# Fitting an antibody to a Nocardia helix-turn-helix regulator

A proline sits just ahead of a short helix, with an acidic residue close by on either side. It belongs to a mixed site of charged and nonpolar patches on the target, a helix-turn-helix transcriptional regulator from Nocardia. The binder is an antibody Fv.

Target sequence: MAYRARLRSRTALRDVMSDRRIPVRVLARRAGCGKSIVGLLRSGARMTCTPAIAAKLAAGLDIPAETLFRIEE

Starting design: VH: EVQLVQSGAEVKKPGSSVKVSCKASGGIRRFSSTSWVRQAPGQGLEWMGVIIWVYGSADYAQKFQGRVTITADESTSTAYMELSSLRSEDTAVYYCARYEYSPSGGNGYYWGQGTLVTVSS VL: NFMLTQPHSVSESPGKTVTISCTRSSGSIGMVFVQWYQQRPGSAPTTVIYRYTERPSGVPDRFSGSIDSSSNSASLTISGLKTEDEADYYCQSYDMIANQAVFGGGTKLTVL

The predicted pose of the binder on its target:
């Protein structure tokens, strides 16, 4: 059974990154993931990622993961 | 600094419902969340659920799924928790807890004073 | 689904140091932030540590938090113990798979 983390809104990651003034490159470095997946999630072109990536992104933004993502099957 | 003020103590009969409110002083930040946590006499903290204010969506602990409803009213900066089909084992102090997110820092978790709900026949 | 396990109680003398453990049963302790709450008798909980190690404004610096990947645990350390530190302490994290918060069972700290 595979789980995915889904953004709570298409703009959720962009909005938090803007409020924190954190660009894609910085968040990708903090989260230890590729700039392209961060960019796709930020733009809303991609709405899902693995739960592990979701947790790392939330930690990099200093925000609880449940504020940005909901887990689905 | 966030201050959370909860509604007063309630005495309820089995089978009824209770709705506890939690008002934040100073308004609500966009990405804040409010969780509800209860504590039965002499017991530990038990998470019931959370609401994400900007999205109006809630997640509930499996134990309470179907009996709890968490809502929020942004215009009054107030979150609500309603627990139905009350039983004696629902006697507890009910707390709201809020994660405050701020772009300028100062993130944190803040707790309301608690609301005693007593369920007795 | 994972659990957070804390010792039921710890005790130590004033002026000494105590460490309260919080062991995660599955998955990495470093995956999702751990918070620590203090609850004095008859009072609401208050936050003493969030994001593993951060102190909210007003929390004395004798409270510190840490994590250890080898034991898969978080720890709350209180140095220079005072009688006012006598309280219950809870760790808390979040289960991303179950979409719910997880609390440890709590630790009663006695200052003798």
């Amino acid at each position: 059974m595979a789980y995915r983390a889904r953004l709570r809104s298409r703009t959720a990651l962009r909005d938090v990154m803007s409020d924190r003034r954190i660009p894609v490159r910085v968040l990708a470095r903090r989260a230890g993931c590729g700039k392209s997946i961060v960019g796709l999630l930020r733009s809303g072109a991609r709405m899902t990622c693995t739960p592990a990536i979701a947790a790392k992104l939330a930690a990099g933004l200093d925000i609880p993961a449940e504020t940005l993502f909901r887990i689905e099957e | 600094e966030v201050q959370l003020v909860q509604s007063g103590a309630e005495v309820k009969k089995p089978g009824s419902s209770v709705k506890v409110s939690c008002k934040a002083s100073g308004g609500i930040r966009r990405f804040s969340s409010t969780s509800w946590v209860r504590q039965a006499p002499g017991q530990g903290l038990e998470w019931m659920g959370v609401i994400i204010w900007v999205y109006g969506s809630a997640d509930y602990a499996q134990k309470f799924q179907g009996r709890v409803t968490i809502t929020a009213d942004e215009s009054t900066s107030t979150a609500y928790m309603e627990l139905s089909s009350l039983r004696s084992e629902d006697t507890a102090v009910y707390y709201c807890a809020r994660y405050e997110y701020s772009p300028s820092g100062g993130n944190g978790y803040y707790w309301g004073q608690g609301t005693l709900v007593t369920v007795s026949s | 689904n994972f659990m957070l396990t804390q010792p039921h109680s710890v005790s130590e003398s004033p002026g000494k140091t105590v460490t309260i453990s919080c062991t995660r049963s599955s998955g990495s302790i470093g995956m999702v932030f751990v918070q620590w709450y203090q609850q004095r008798p008859g009072s609401a909980p208050t936050t003493v540590i969030y994001r593993y190690t951060e102190r909210p404004s007003g929390v004395p610096d004798r409270f510190s938090g840490s994590i250890d990947s080898s034991s898969n645990s978080a720890s709350l350390t209180i140095s220079g113990l005072k009688t006012e530190d006598e309280a219950d302490y809870y760790c808390q994290s979040y289960d991303m798979i179950a979409n719910q918060a997880v609390f440890g069972g709590g630790t009663k700290l006695t200052v003798l």

All structures here are predicted, and the outcomes are computed from them rather than measured. Antibody residues are marked heavy or light and numbered sequentially along each chain.

## 1. Light Ile97 to Met

Light Ile97, in CDR-L3, rests against target Tyr3 and Pro51. What happens with methionine there?

The substitution is predicted to be tolerated, without gain, and the starting design stays. Methionine touches the same two residues, suggesting that either nonpolar shape serves.

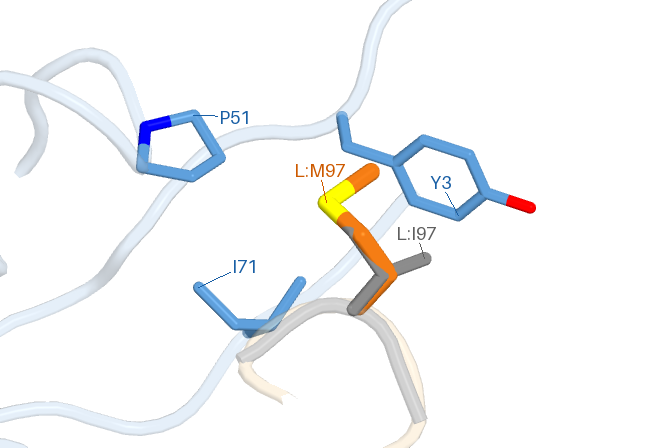
Light Ile97 to Met near target Tyr3, Pro51 and Ile71, with the old side chain gray, the new one orange and target residues blue. Throughout, dashed lines are the polar contacts of just the one model drawn; the text goes by what most predictions agree on, which may be fewer bonds.

## 2. Light Ala101 to Ser

Light Ala101, in CDR-L3, makes no consistent contact with the target. Does serine change anything?

The design ranks about the same and is set aside. Serine makes no lasting contact either, probably being too short to reach.

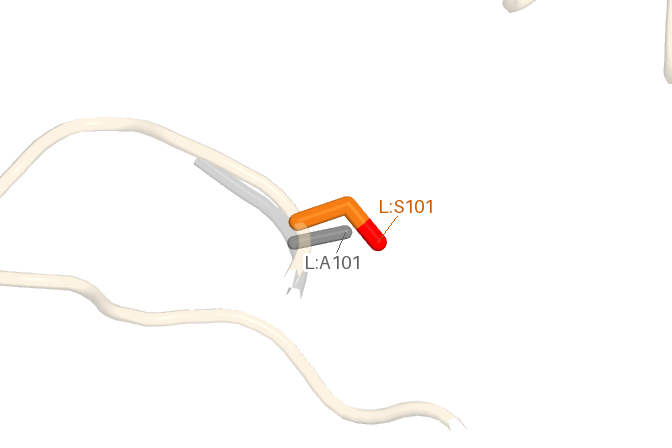
Light Ala101 to Ser, with no target residue close enough to draw.

## 3. Heavy Arg29 to Asn

What follows if heavy Arg29, a CDR-H1 residue without a regular target partner, becomes asparagine?

The change is predicted to be harmless but is not kept. Asparagine also finds no partner, so the charge here seems dispensable. Elsewhere, heavy Asp59 settles against target Arg70.

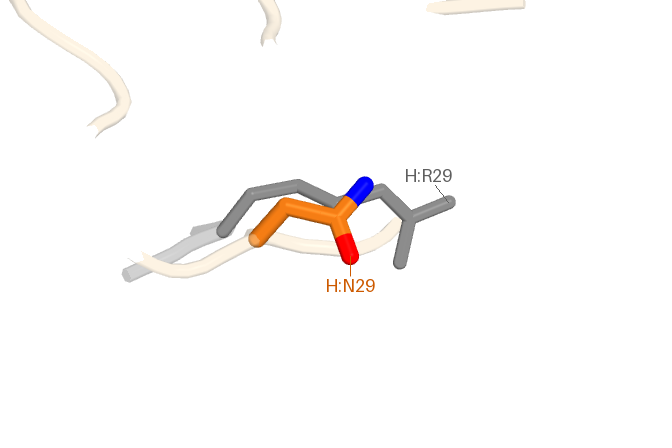
Heavy Arg29 to Asn, with no target residue near enough to show.

## 4. Heavy Tyr99 to Arg

Heavy Tyr99, in CDR-H3, lies against target Pro64 and hydrogen-bonds to the backbone of target Asp62. How does arginine compare?

It ranks far worse, and tyrosine stays. The complex cannot be modelled with confidence, so there are no new contacts to interpret, though losing the ring against the proline is a plausible cause.

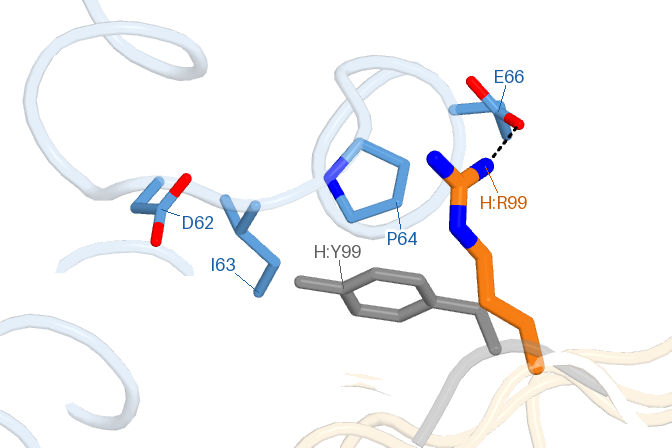
Heavy Tyr99 to Arg, with target Asp62, Ile63, Pro64 and Glu66.

## 5. Heavy Tyr99 to Lys

Can lysine take the same tyrosine's place beside target Asp62 and Pro64?

This design is a poorer predicted binder than the start and is dropped. Lysine forms a salt bridge with target Glu66 but keeps neither of tyrosine's contacts. Both substitutions suggest that positive charge cannot replace the ring and its hydrogen bond.

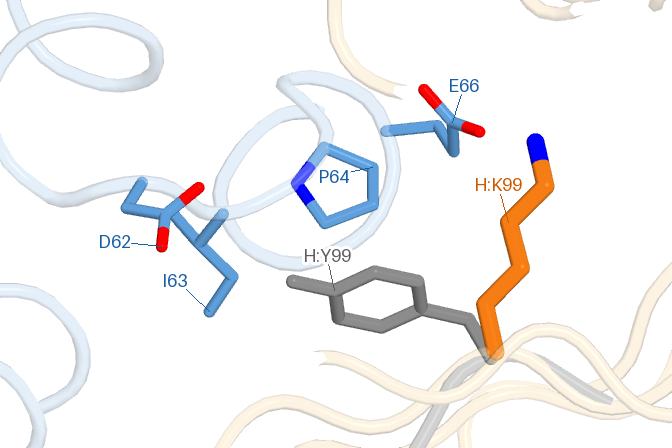
Heavy Tyr99 to Lys, with target Asp62, Ile63, Pro64 and Glu66.

## 6. Light Met96 to Tyr

Light Met96, in CDR-L3, touches target Ala65 and Ile71. What does tyrosine do here?

It is predicted to be damaging, so methionine remains. The ring meets target Pro51, Ala55 and Ile71, while neighbouring light Met31 loses its packing against Ala55 and light Asn99 against Ile71. A bulky, rigid side chain may displace its neighbours.

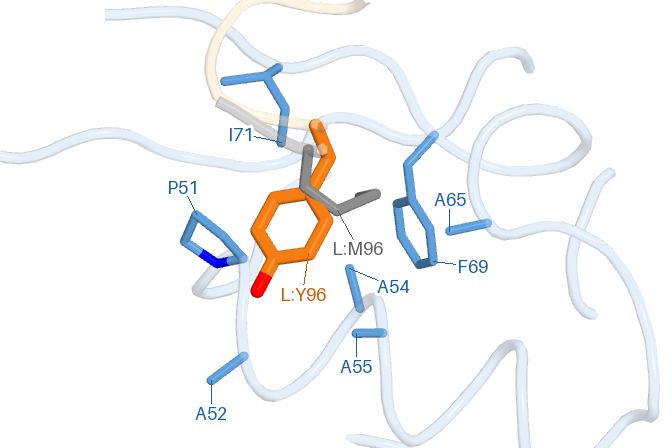
Light Met96 to Tyr, with target residues including Pro51, Ala55, Ala65 and Ile71.

## 7. Heavy Ser33 to Phe

Heavy Ser33, in CDR-H1, only grazes target Thr67. How does phenylalanine fare?

It ranks better, making this the best design so far. The ring covers target Pro64, Glu66 and Thr67. Heavy Phe31 gains contact with target Ala12 and a hydrogen bond from its own backbone to Thr67, while heavy Tyr101 reaches target Val16. The ring probably fills space that serine leaves empty.

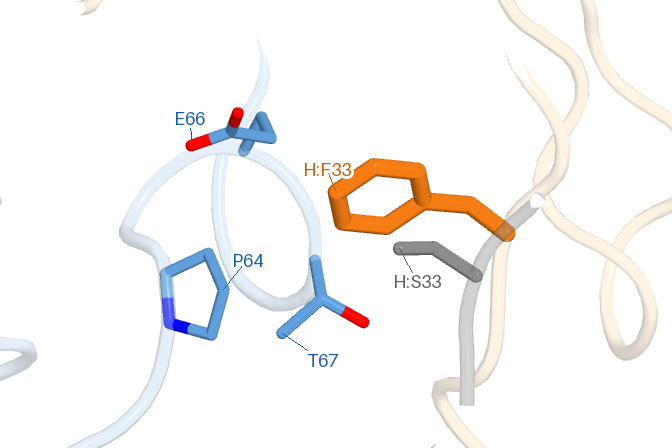
Heavy Ser33 to Phe, with target Pro64, Glu66 and Thr67.

## 8. Light Asn99 to Gln

Light Asn99, in CDR-L3, leans on target Ile71 and hydrogen-bonds to its backbone. What comes of lengthening it to glutamine?

The result is a better predicted binder, and the substitution is carried forward with heavy Phe33. Glutamine keeps both interactions and also touches target Arg70, so the longer amide may reach this strand more comfortably. Other contacts shift too: light Arg51 gains a hydrogen bond to the backbone of target Asp62, while heavy Phe31 and Phe33 lose interactions with target Thr67.

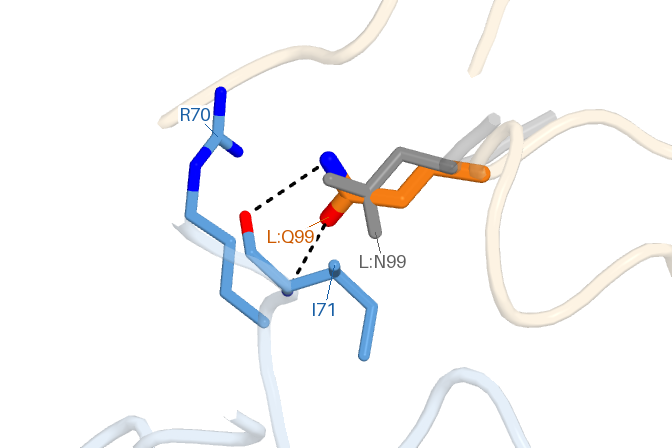
Light Asn99 to Gln, with target Arg70 and Ile71.

## 9. Light Ala101 to Tyr

Light Ala101 still has no stable target contact. What if it becomes tyrosine?

The substitution is predicted to be very harmful and is discarded. Tyrosine touches and hydrogen-bonds to target Glu66, but light Met31 and Val32 lose contact with target Ala55 and Ala65, respectively. Since serine is tolerated in the starting design, bulk is the likely problem.

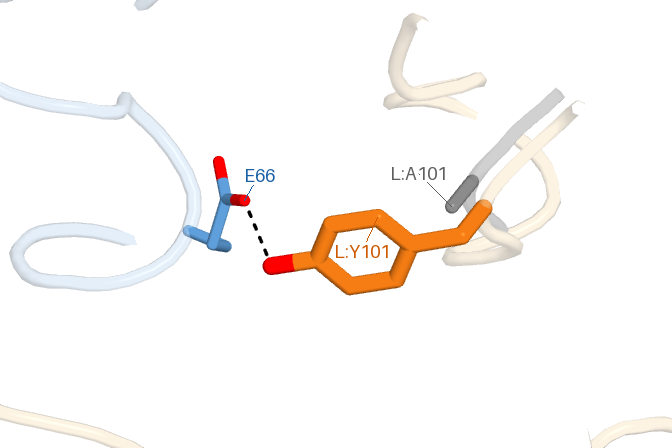
Light Ala101 to Tyr, with target Glu66.

## 10. Light Phe33 to Tyr

Light Phe33, in CDR-L1, now sits against target Ala59, Asp62 and Ile63. Does the added hydroxyl of tyrosine matter?

The design ranks far worse than the best design so far, and phenylalanine stays. Tyrosine hydrogen-bonds to Asp62 and still touches it and Ile63, but leaves Ala59. The hydroxyl may shift the ring or be costly to bury, although the contacts hardly explain so large a drop.

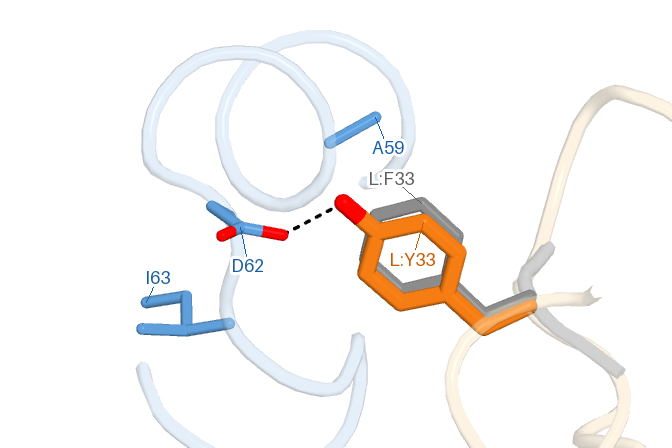
Light Phe33 to Tyr, with target Ala59, Asp62 and Ile63.

## 11. Heavy Asn107 to Asp

Heavy Asn107, in CDR-H3, hydrogen-bonds to target Arg20 and Asp62 in the starting design, but by now has no dependable partner. What does aspartate do?

It is predicted to be advantageous and joins the best design so far. Aspartate forms a salt bridge with Arg20, and because its size is so like asparagine's, charge probably accounts for the gain. Heavy Phe31 also recovers its hydrogen bond to target Thr67 and meets target Ile63 and Leu68, while heavy Tyr55 leaves target Arg8 and Ser9.

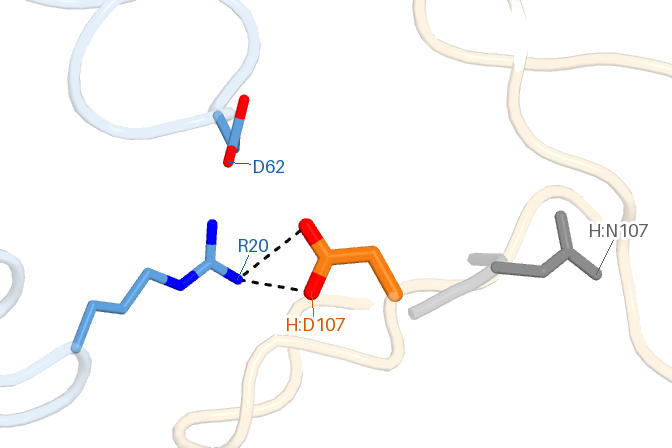
Heavy Asn107 to Asp, with target Arg20 and Asp62.

## 12. Heavy Pro103 to Arg

Heavy Pro103, in CDR-H3, rests on target Asp19. How does arginine compare?

The ranking is essentially unchanged, so proline is retained. Arginine keeps the contact and adds a salt bridge to Asp19. The cost of ordering a flexible side chain and stripping away its water may cancel that attraction.

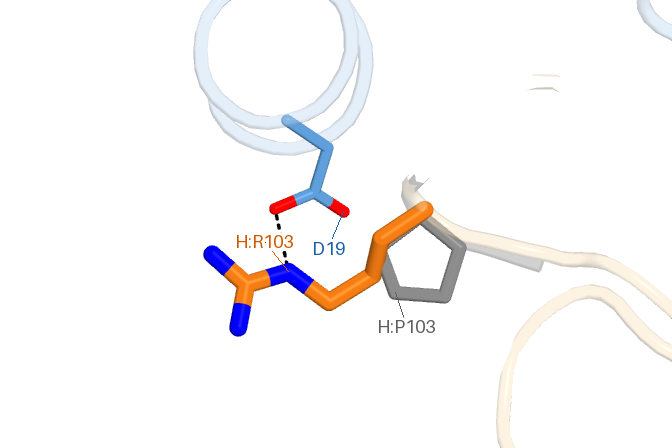
Heavy Pro103 to Arg, with target Asp19.

## 13. Light Met96 to Leu

Light Met96 now contacts target Ala55 and Ala65. What happens with leucine?

Leucine is predicted to be tolerated, with no advantage, and is not adopted. It keeps both contacts and adds target Pro51 and Ile71. Given the tyrosine result, this patch seems to suit medium-sized aliphatic side chains.

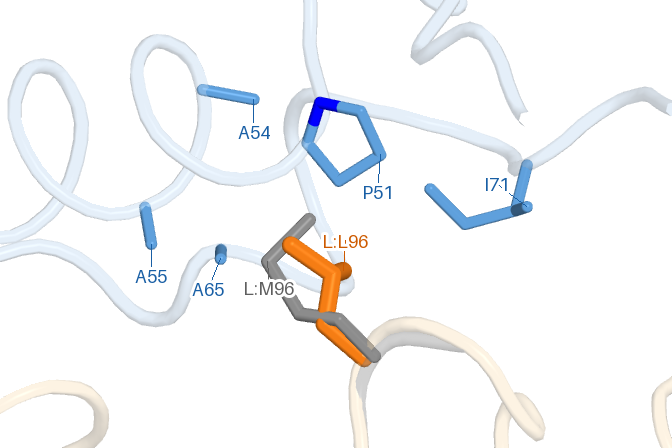
Light Met96 to Leu, with target Pro51, Ala54, Ala55, Ala65 and Ile71.

## 14. Light Tyr94 to Lys

Light Tyr94, in CDR-L3, lies against target Glu66. What is the effect of lysine?

The design is a much poorer predicted binder, and tyrosine is kept. Lysine still touches Glu66 and forms a salt bridge with it. Among other shifts, however, heavy Ile52 loses Glu66 and heavy Phe33 loses target Thr67. The ring may support the surrounding packing in a way a slender charged chain cannot.

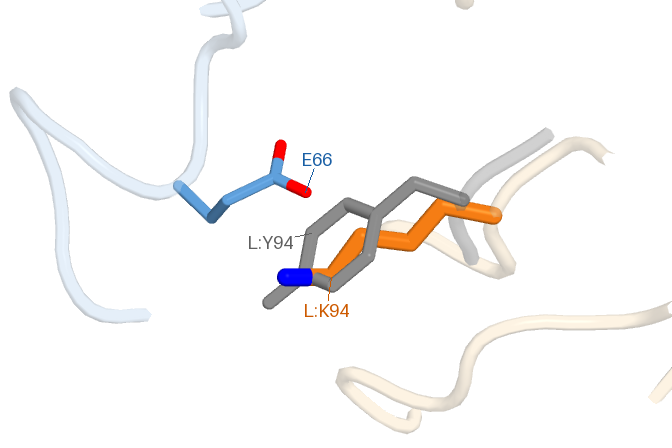
Light Tyr94 to Lys, with target Glu66.

## 15. Heavy Asp107 to Ile

Heavy Asp107 pairs with target Arg20. What if isoleucine replaces it?

The substitution is predicted to be highly damaging, so aspartate stays. Isoleucine touches target Asp62, the salt bridge to Arg20 disappears, and heavy Arg30 loses its hydrogen bonds to target Ser9 and Thr11. Together with the asparagine comparison, this suggests a preference for negative charge here.

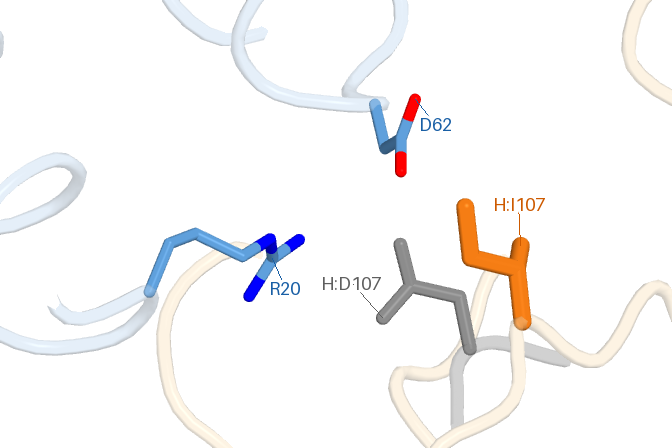
Heavy Asp107 to Ile, with target Arg20 and Asp62.

## Which design ranks best overall?

Design 11 combines heavy Ser33 to Phe, light Asn99 to Gln and heavy Asn107 to Asp. It ranks far better than the start, and its interface is predicted with confidence.

Final design: VH: EVQLVQSGAEVKKPGSSVKVSCKASGGIRRFSFTSWVRQAPGQGLEWMGVIIWVYGSADYAQKFQGRVTITADESTSTAYMELSSLRSEDTAVYYCARYEYSPSGGDGYYWGQGTLVTVSS VL: NFMLTQPHSVSESPGKTVTISCTRSSGSIGMVFVQWYQQRPGSAPTTVIYRYTERPSGVPDRFSGSIDSSSNSASLTISGLKTEDEADYYCQSYDMIAQQAVFGGGTKLTVL

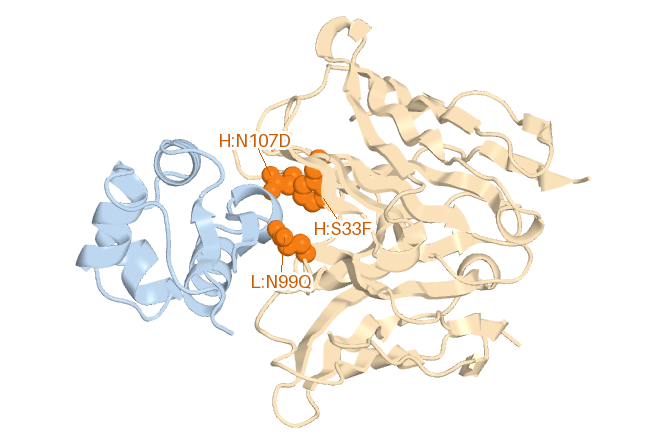
The whole final complex, with the target pale blue, the binder pale orange and side chains that differ from the start as orange spheres.

## What does this target want from a binder?

The predictions favor aromatic rings along the target stretch from Ala59 to Thr67: heavy Phe33 and Tyr99 on Pro64, light Tyr94 on Glu66, and light Phe33 on Ala59, Asp62 and Ile63. They also favor aspartate at heavy 107, facing target Arg20, and glutamine at light 99, reaching the backbone of target Ile71. Medium-sized nonpolar side chains suit light 96 and 97, and a small one suits light 101.

The modelled interface also includes heavy Phe31, Trp53 and Tyr101, with salt bridges from heavy Arg30 to target Asp15 and from heavy Asp59 to target Arg8 and Arg70. No substitution tests these positions.

The predictions disfavor trading heavy Tyr99 or light Tyr94 for a positive charge, placing tyrosine at light 33, 96 or 101, and putting isoleucine at heavy 107. A new salt bridge or hydrogen bond does not by itself make a better predicted binder, especially when it comes at the expense of a well-seated ring.